Changes to a nanobody against TusB

A single cysteine sits on a helix in the site this nanobody faced, a surface of helices, strands and loops on protein TusB from Endozoicomonadaceae bacterium Pac_P3-11-1. Nothing here was measured: the structures and the effects on binding were all computed.

The target sequence was: MNTLHIVNKPGSPLALCQRAILPDDGILFIEDGVYCIKENLDDMKNLTQEQSIYCLKTDCQARGIVTIHPHISVIDYDIFVTLSCQYDQVISWF

The starting nanobody was: QVQLVESGGGLVQAGGSLRLSCAASGSDFGEYTMGWYRQAPGKQRELVAAILAKGPKVYADSVKGRFTLSRDNAKNTVYLQMNSLKPEDTAVYYCNVQGLDDYWGQGTQVTVSS

Predicted starting complex, target first:
């Protein structure tokens, strides 16, 4: 069983997600959550080796994000919807 | 600087097969999402399949089980094997490389006759 975790902002949602996430899980940053990919490396250190990491392109563009760690997949909304159907469950951390 | 060249489209009878290719130049795209979108006349562009750099392959429900996407990182090329083609698959197929900026090919026509 694998889970897609959706995080919409930094802080507690990310922290709680990091405590729950498992090696075969994915994490998707949306809305203000995309700032997590530009913020402190400590926020990202538990995610760098085993999980698939995604961010929503339109949310990044809307927030002026111009560089992203190369291990993070930037995806559009069509890929997001299709991708979410391929995980066994989806958990939102808002 | 990035250029995408599609090939392999054409006319085929229903039930037939085609293999689309998309060669990317101008950078190493092994860490990018690459894939195929299509647009039929009078419809919006839709995702067909994508291969994520660090994630799974994704397929639209309408093509799952019939289409297979593959990537050759040494050649910066993605391939879409399309089997059991239906008239509903008729569209212009566009190669896409996705990051914060998108790169698109010119499109290749696929026509499936009944």
């Amino acid at each position: 069983m694998n889970t897609l975790h959706i995080v919409n902002k930094p802080g507690s949602p990310l922290a709680l997600c990091q405590r729950a996430i498992l090696p075969d899980d994915g994490i998707l940053f949306i809305e203000d959550g995309v700032y997590c990919i530009k913020e402190n490396l400590d926020d990202m250190k538990n995610l760098t080796q085993e999980q698939s990491i995604y961010c929503l392109k339109t949310d990044c563009q809307a927030r002026g994000i111009v560089t992203i760690h190369p291990h993070i997949s930037v995806i559009d909304y069509d890929i997001f919807v299709t991708l979410s159907c391929q995980y066994d469950q989806v958990i939102s951390w808002f | 600087q990035v250029q995408l060249v599609e090939s392999g489209g054409g006319l085929v009878q229903a039930g037939g097969s085609l293999r689309l290719s998309c060669a990317a130049s101008g950078s190493d795209f092994g860490e990018y999402t690459m894939g195929w979108y299509r647009q039929a006349p009078g419809k919006q562009r839709e995702l067909v399949a994508a291969i994520l750099a660090k994630g799974p392959k994704v397929y639209a429900d309408s093509v799952k089980g019939r289409f297979t996407l593959s990537r050759d990182n040494a050649k910066n090329t993605v391939y879409l094997q399309m089997n059991s083609l239906k008239p509903e698959d008729t569209a212009v197929y566009y190669c896409n490389v996705q990051g914060l900026d998108d790169y698109w090919g010119q499109g290749t026509q696929v026509t499936v006759s009944s």

Residues are numbered sequentially along each chain, without an antibody scheme. At the start, the binder's CDR2 lay against target Tyr54, Ile75 and the helix spanning Asp78 to Gln86, while CDR3 reached Lys57, Cys60 and the neighbouring loop. Each candidate was made from, and compared with, the best design so far, called the template.

The first candidate had leucine in place of Glu31 in CDR1 and serine in place of Asp102 in CDR3, and predicted binding held. The leucine only grazed target Pro70, where the glutamate had rested, and a salt bridge to target Lys57 became a hydrogen bond. A neutral polar partner may suffice for that lysine. Neither change was kept.

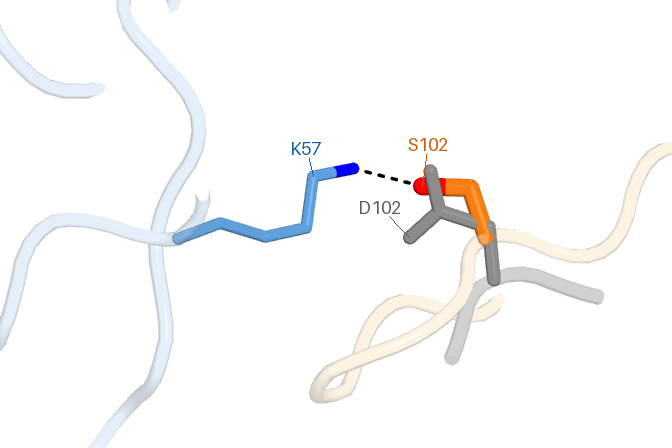
Serine in place of Asp102 beside target Lys57, with the old side chain gray, the new one orange and target residues blue. Throughout, dashed lines are the polar contacts of just the one model drawn; the text goes by what most predictions agree on, which may be fewer bonds.

With serine in place of Val58 in CDR2 and phenylalanine in place of Leu100 in CDR3, modelled binding appeared diminished. The serine hydrogen-bonded to target Gln86 but gave up the valine's packing against Thr82, Leu83 and Gln86. The phenylalanine reached target Ile65 while leaving Thr67, Ile68 and Val74. Either loss of packing could have been responsible.

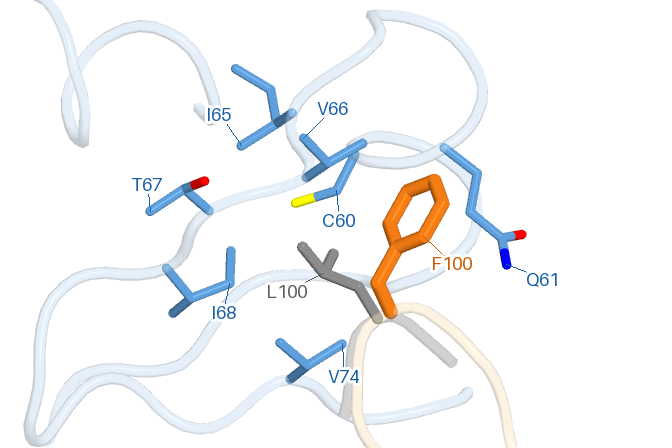
Phenylalanine in place of Leu100, with target Cys60, Ile65, Val66 and Ile68.

Arginine in place of Pro56 in CDR2 was predicted to leave the nanobody better able to bind. The proline had simply rested on target Leu83. The arginine kept that contact, lay against Tyr87 and hydrogen-bonded to Tyr54, Gln86 and Tyr87. Its reach may have helped, as may freeing the backbone from proline's ring. This became the template.

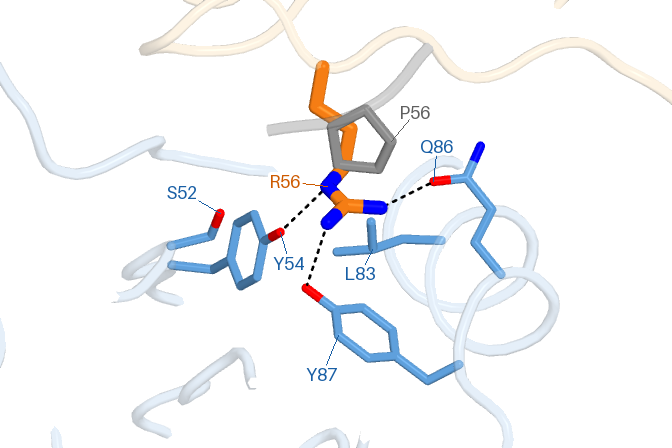
Arginine in place of Pro56, with target Tyr54, Leu83, Gln86 and Tyr87.

Introduced together into CDR2, histidine in place of Lys54 and tyrosine in place of Val58 were a large setback for predicted binding. The lysine had bonded to the target backbone at Thr48 and Gln51, and the valine had sat against Thr82 and Leu83. The new complex could not be placed reliably, so crowding by the tyrosine is only a guess.

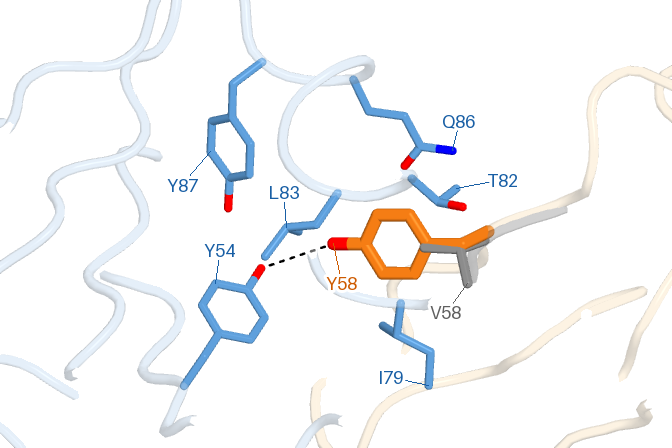
Tyrosine in place of Val58, with target Thr82, Leu83 and Gln86.

Given leucine in place of Ala53 in CDR2 and arginine in place of Gly99 in CDR3, the next candidate was expected to roughly equal the template. The leucine extended the alanine's contact with target Ser73 to His71 and Ile72, while the arginine, like the glycine, hardly met the target. Binder Glu31 left target Pro70, perhaps offsetting the gain. The template stood.

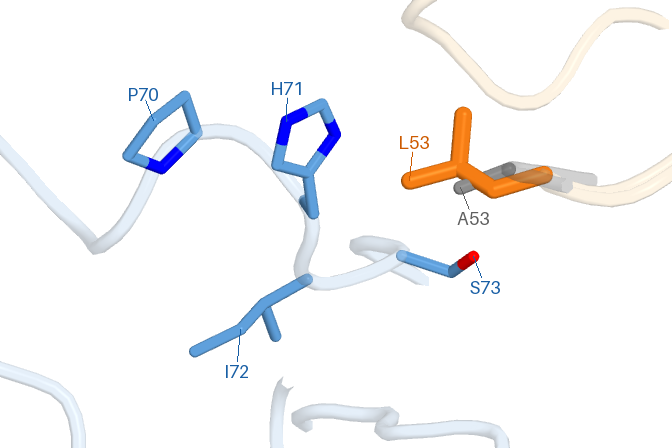
Leucine in place of Ala53, with target His71, Ile72 and Ser73.

Next came isoleucine in place of the binder's Lys57 in CDR2, with arginine in place of Gly99, and computed binding improved. Position 57 bonded to target Gln86 through its backbone, as before. This time Arg99 lay against target Ile68 and Val74 and hydrogen-bonded to the backbone of Ile68, His69 and Ile72. Arginine suits exposed carbonyls, though the credit cannot be divided between the changes. Both entered the template.

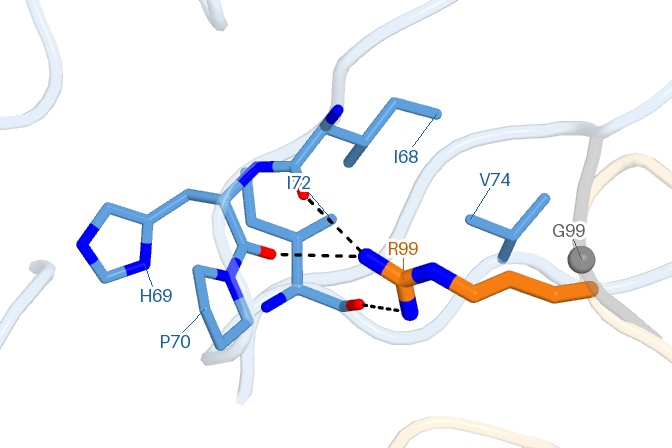
Arginine in place of Gly99, with target Ile68, His69, Ile72 and Val74.

In the presence of phenylalanine in place of Leu52 in CDR2, predicted binding appeared weaker. The ring kept the leucine's contacts with target Tyr54, Ser73 and Ile75 and added Ile79 and Leu83. Elsewhere, contacts with target Pro70 and His71 and a bond to Ile68 disappeared, suggesting that the extra bulk shifted the binder.

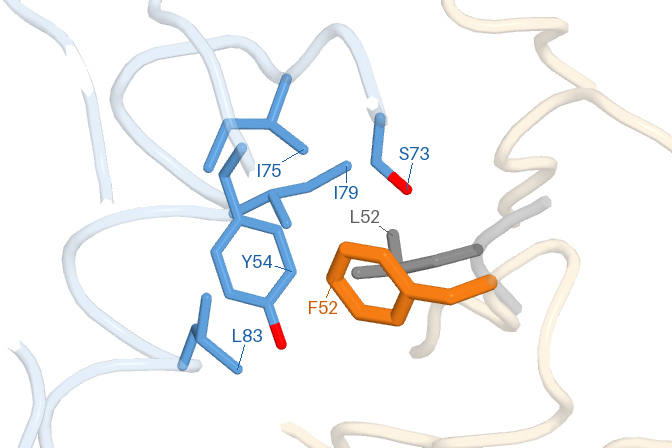
Phenylalanine in place of Leu52, with target Tyr54, Ile75, Ile79 and Leu83.

Isoleucine in place of Leu52 was predicted to leave the nanobody about as able to bind as before. It stayed against target Tyr54 and Ile75 and traded Ser73 for Ile79. This largely hydrophobic patch seemed to accept another aliphatic residue of the same size, and the leucine was retained.

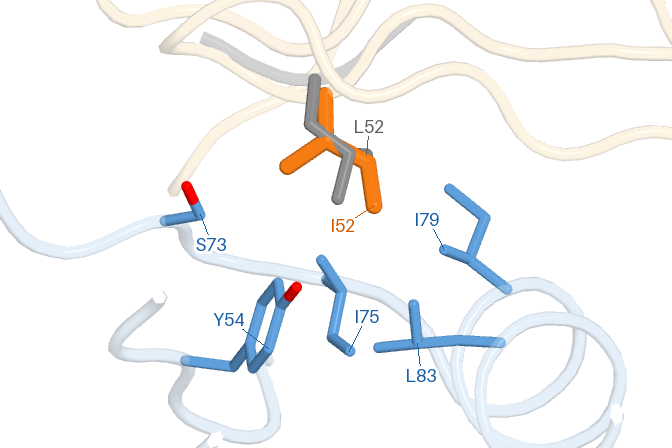
Isoleucine in place of Leu52, with target Tyr54, Ile75 and Ile79.

Brought into CDR2, phenylalanine in place of Ala50 and asparagine in place of Ile57 set modelled binding back. Position 50 still touched target Ile79, and the backbone at 57 still bonded to Gln86, so the local contacts explain little. More distant contacts with target Pro70 and His71 were lost, possibly to accommodate the ring.

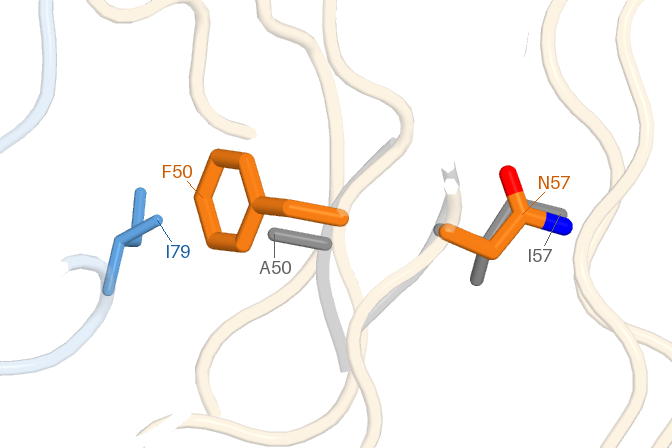
Phenylalanine in place of Ala50 and asparagine in place of Ile57, with target Ile79.

With aspartate in place of Arg99, the candidate was expected to fall short of the template. The arginine's bonds to the target backbone at Ile68, His69 and Ile72 vanished, and the aspartate only brushed Lys57 and Val74. A short carboxylate cannot donate hydrogen bonds to carbonyls and offers little packing surface, which probably contributed.

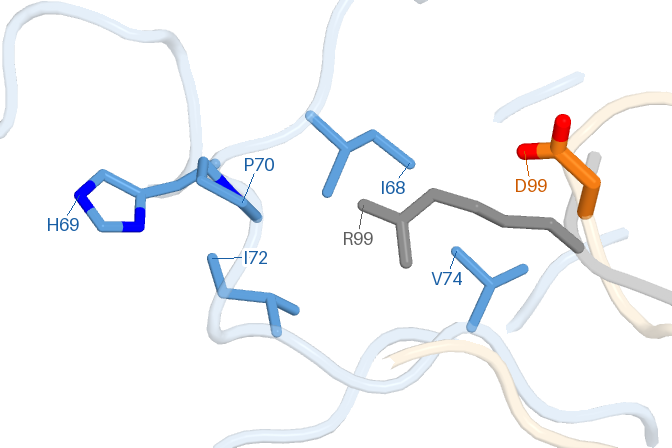
Aspartate in place of Arg99, with target Ile68, His69, Ile72 and Val74.

For methionine in place of Leu100, the prediction was that binding held. The methionine kept target Ile68 and the backbone bond to Gln61, left Val66, and settled against Cys60, Gln61 and Val74. One hydrophobic side chain apparently stood in for another, and the template was unchanged.

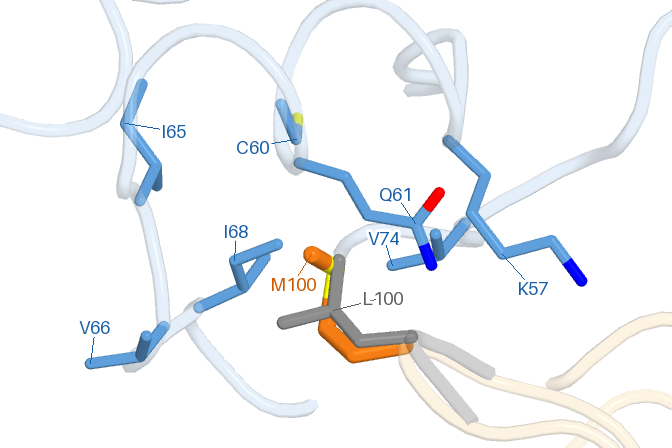
Methionine in place of Leu100, with target Cys60, Gln61, Ile68 and Val74.

With proline in place of Leu52 and glycine in place of Lys54, computed binding appeared unaffected. Of the leucine's partners, the proline kept only target Tyr54, while the glycine exchanged the lysine's contact with His71 for a backbone bond to Ser73. Binder Arg56 lost its earlier hydrogen bonds but made new ones to target Asn2 and, through its backbone, Tyr54. Gains may have balanced losses, and neither change was adopted.

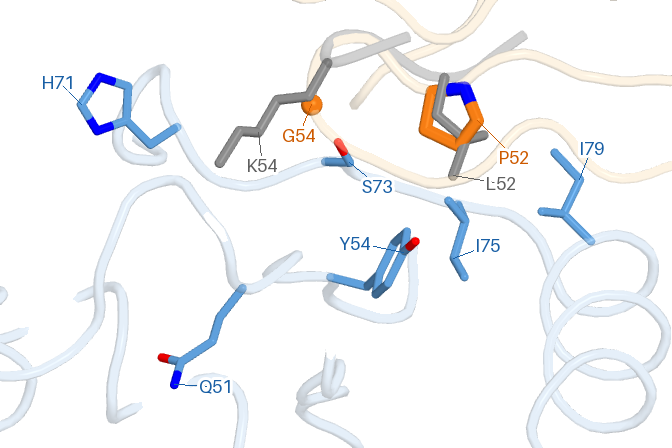
Proline in place of Leu52 and glycine in place of Lys54, with target Tyr54, His71 and Ser73.

Lysine in place of Leu52, together with serine in place of Asp102, was predicted to leave the nanobody far less able to bind. No dependable arrangement of the complex emerged. Since the serine had been tolerated earlier beside target Lys57, the likelier cause was a charge where leucine had covered target Tyr54 and Ile75.

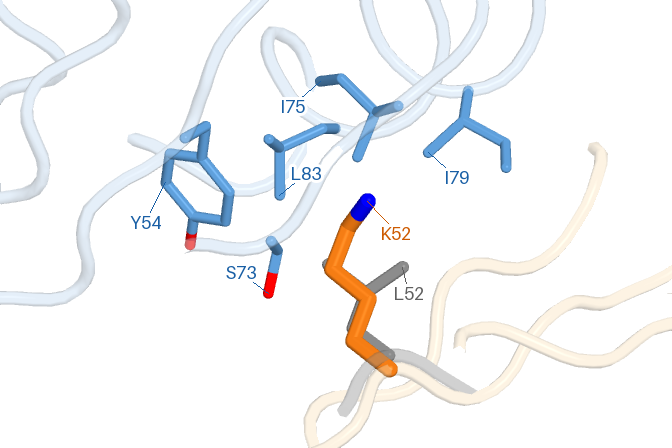
Lysine in place of Leu52, laid onto the earlier design's pose, with target Tyr54, Ile75 and Ile79.

Introduced as a pair, leucine in place of Ala53 and phenylalanine in place of Leu100 were an improvement for predicted binding. Where the alanine had skimmed target Ser73, the leucine lay along His71, Ile72 and Ser73, with a backbone bond to the last. The phenylalanine added target Cys60 and Val74 to Val66 and Ile68. Binder Glu31 gained bonds to target His71, although Arg99 lost those to Ile68 and His69. Broader packing plausibly helped, but neither change was tested alone. Both were carried into the template.

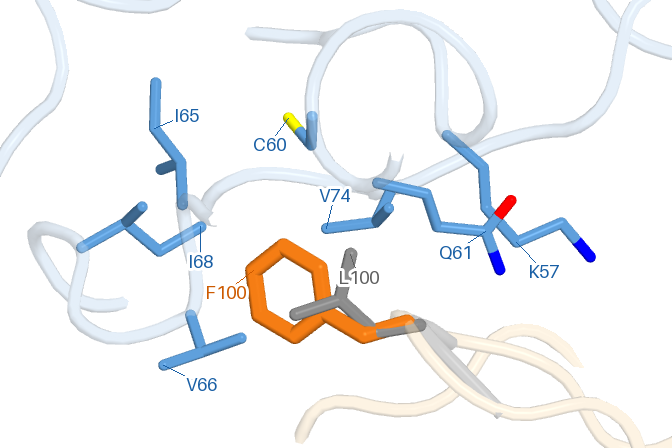
Phenylalanine in place of Leu100, with target Cys60, Val66, Ile68 and Val74.

Given histidine in place of Leu53 and valine in place of Arg56, the candidate was expected to match the template. The histidine reproduced the leucine's contacts, but the valine scarcely reached the target, giving up the bonds to Tyr54, Gln86 and Tyr87. The contacts do not readily explain this tolerance, which hints that removing proline had been part of the earlier gain at 56. Neither change was kept.

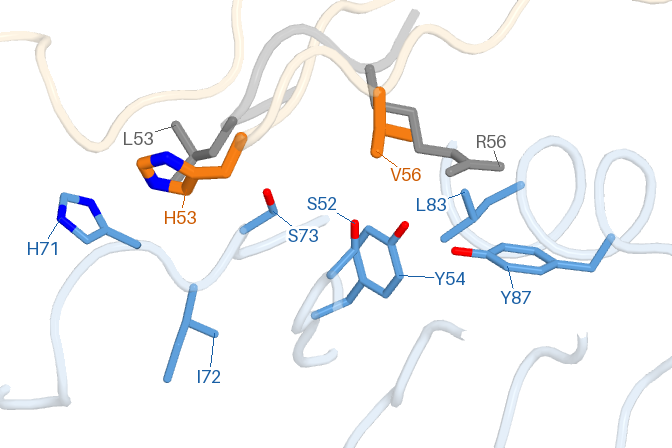
Histidine in place of Leu53 and valine in place of Arg56, with target Tyr54, His71, Ser73 and Leu83.

Then came glutamine in place of Phe100, and modelled binding worsened. The glutamine touched target Ile68 and bonded to the backbone of Val66, but lost the ring's packing against Cys60, Val66 and Val74. An amide was presumably a poor exchange on so nonpolar a surface.

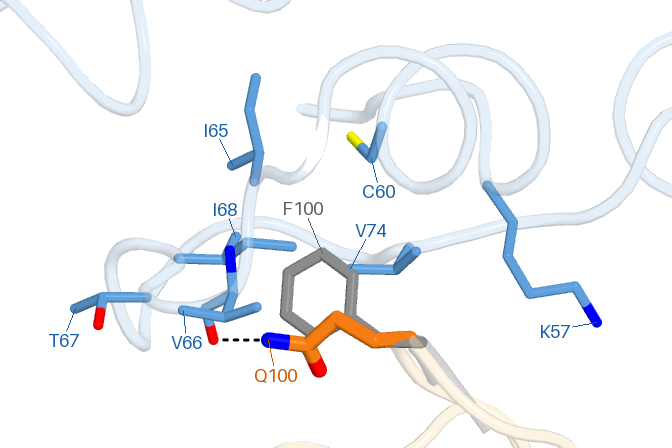
Glutamine in place of Phe100, with target Cys60, Val66, Ile68 and Val74.

With tyrosine in place of Phe100, predicted binding appeared reduced. The ring stayed on target Cys60 and Val66 but moved from Ile68 and Val74 to Gln61 and Ile65, and binder Glu31 lost its bonds to target His71. The hydroxyl may have been hard to bury where phenylalanine had sat.

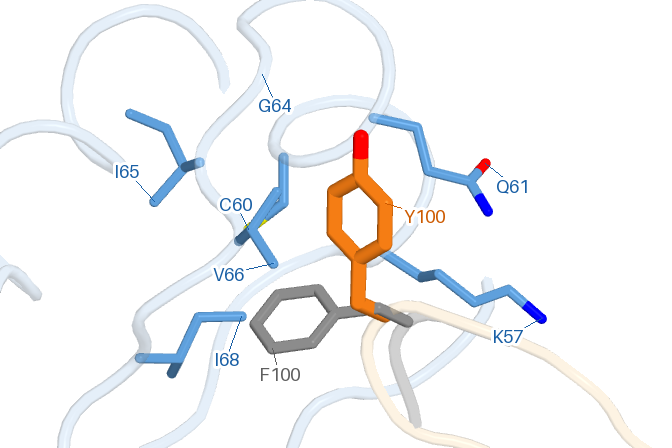
Tyrosine in place of Phe100, with target Cys60, Gln61, Ile65 and Val66.

Tyrosine in place of Glu31, combined with glutamine in place of Phe100, was computed to leave the nanobody less able to bind. The tyrosine kept target Pro70 without the glutamate's bonds to His71, and the glutamine again surrendered most of the ring's packing. Glutamine alone had already been unfavourable, so the tyrosine's share is unclear.

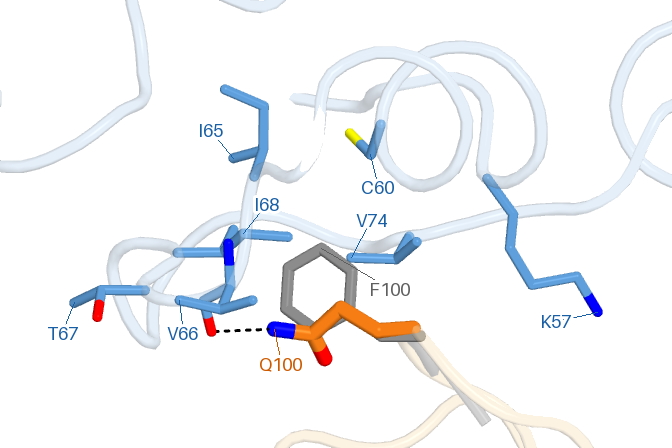
Glutamine in place of Phe100, beside target Cys60, Val66 and Ile68.

Introduced into CDR2, phenylalanine in place of Leu52 and arginine in place of Lys54 were a severe setback for predicted binding. The arginine preserved the lysine's bonds to the target backbone at Gln49 and Gln51, and the ring kept all the leucine's partners except Ser73. However, binder Arg56 came away from target Tyr54 and Leu83. The ring, already unfavourable alone, may have crowded it, though a cost from Arg54 cannot be excluded.

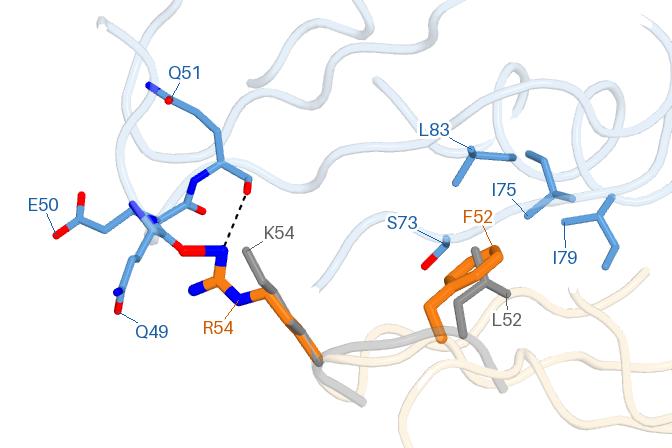
Phenylalanine in place of Leu52 and arginine in place of Lys54, with target Gln49, Gln51, Ile75 and Leu83.

The best design overall carried Leu53, Arg56, Ile57, Arg99 and Phe100. It was predicted to bind far better than the starting nanobody, with a confidently modelled interface.

Its sequence was: QVQLVESGGGLVQAGGSLRLSCAASGSDFGEYTMGWYRQAPGKQRELVAAILLKGRIVYADSVKGRFTLSRDNAKNTVYLQMNSLKPEDTAVYYCNVQRFDDYWGQGTQVTVSS

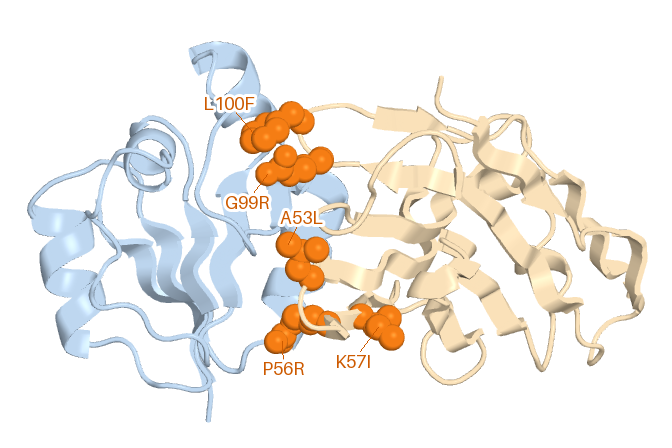
The final complex, with the target pale blue, the binder pale orange and side chains that differ from the start as orange spheres.

The predictions favour a binder that covers two largely hydrophobic patches on TusB. Binder position 52, over target Tyr54, Ile75 and Ile79, suited leucine or isoleucine. Position 100, against target Cys60, Val66, Ile68 and Val74, suited a nonpolar side chain: leucine, methionine or, alongside Leu53, phenylalanine. Around these, the models favour a residue at 53 large enough to lie along target His71 to Ser73, arginine over proline at 56, where valine was also tolerated in one pairing, and arginine over aspartate at 99. Binder Tyr37 and Gln98 bonded to target Asp76, and binder Leu47 lay on the adjoining helix, but none was varied.

The predictions argue against phenylalanine at 52 and glutamine or tyrosine at 100. Less certainly, because the changes came in pairs, they also discourage lysine at 52, a ring at 50, and serine or tyrosine in place of Val58.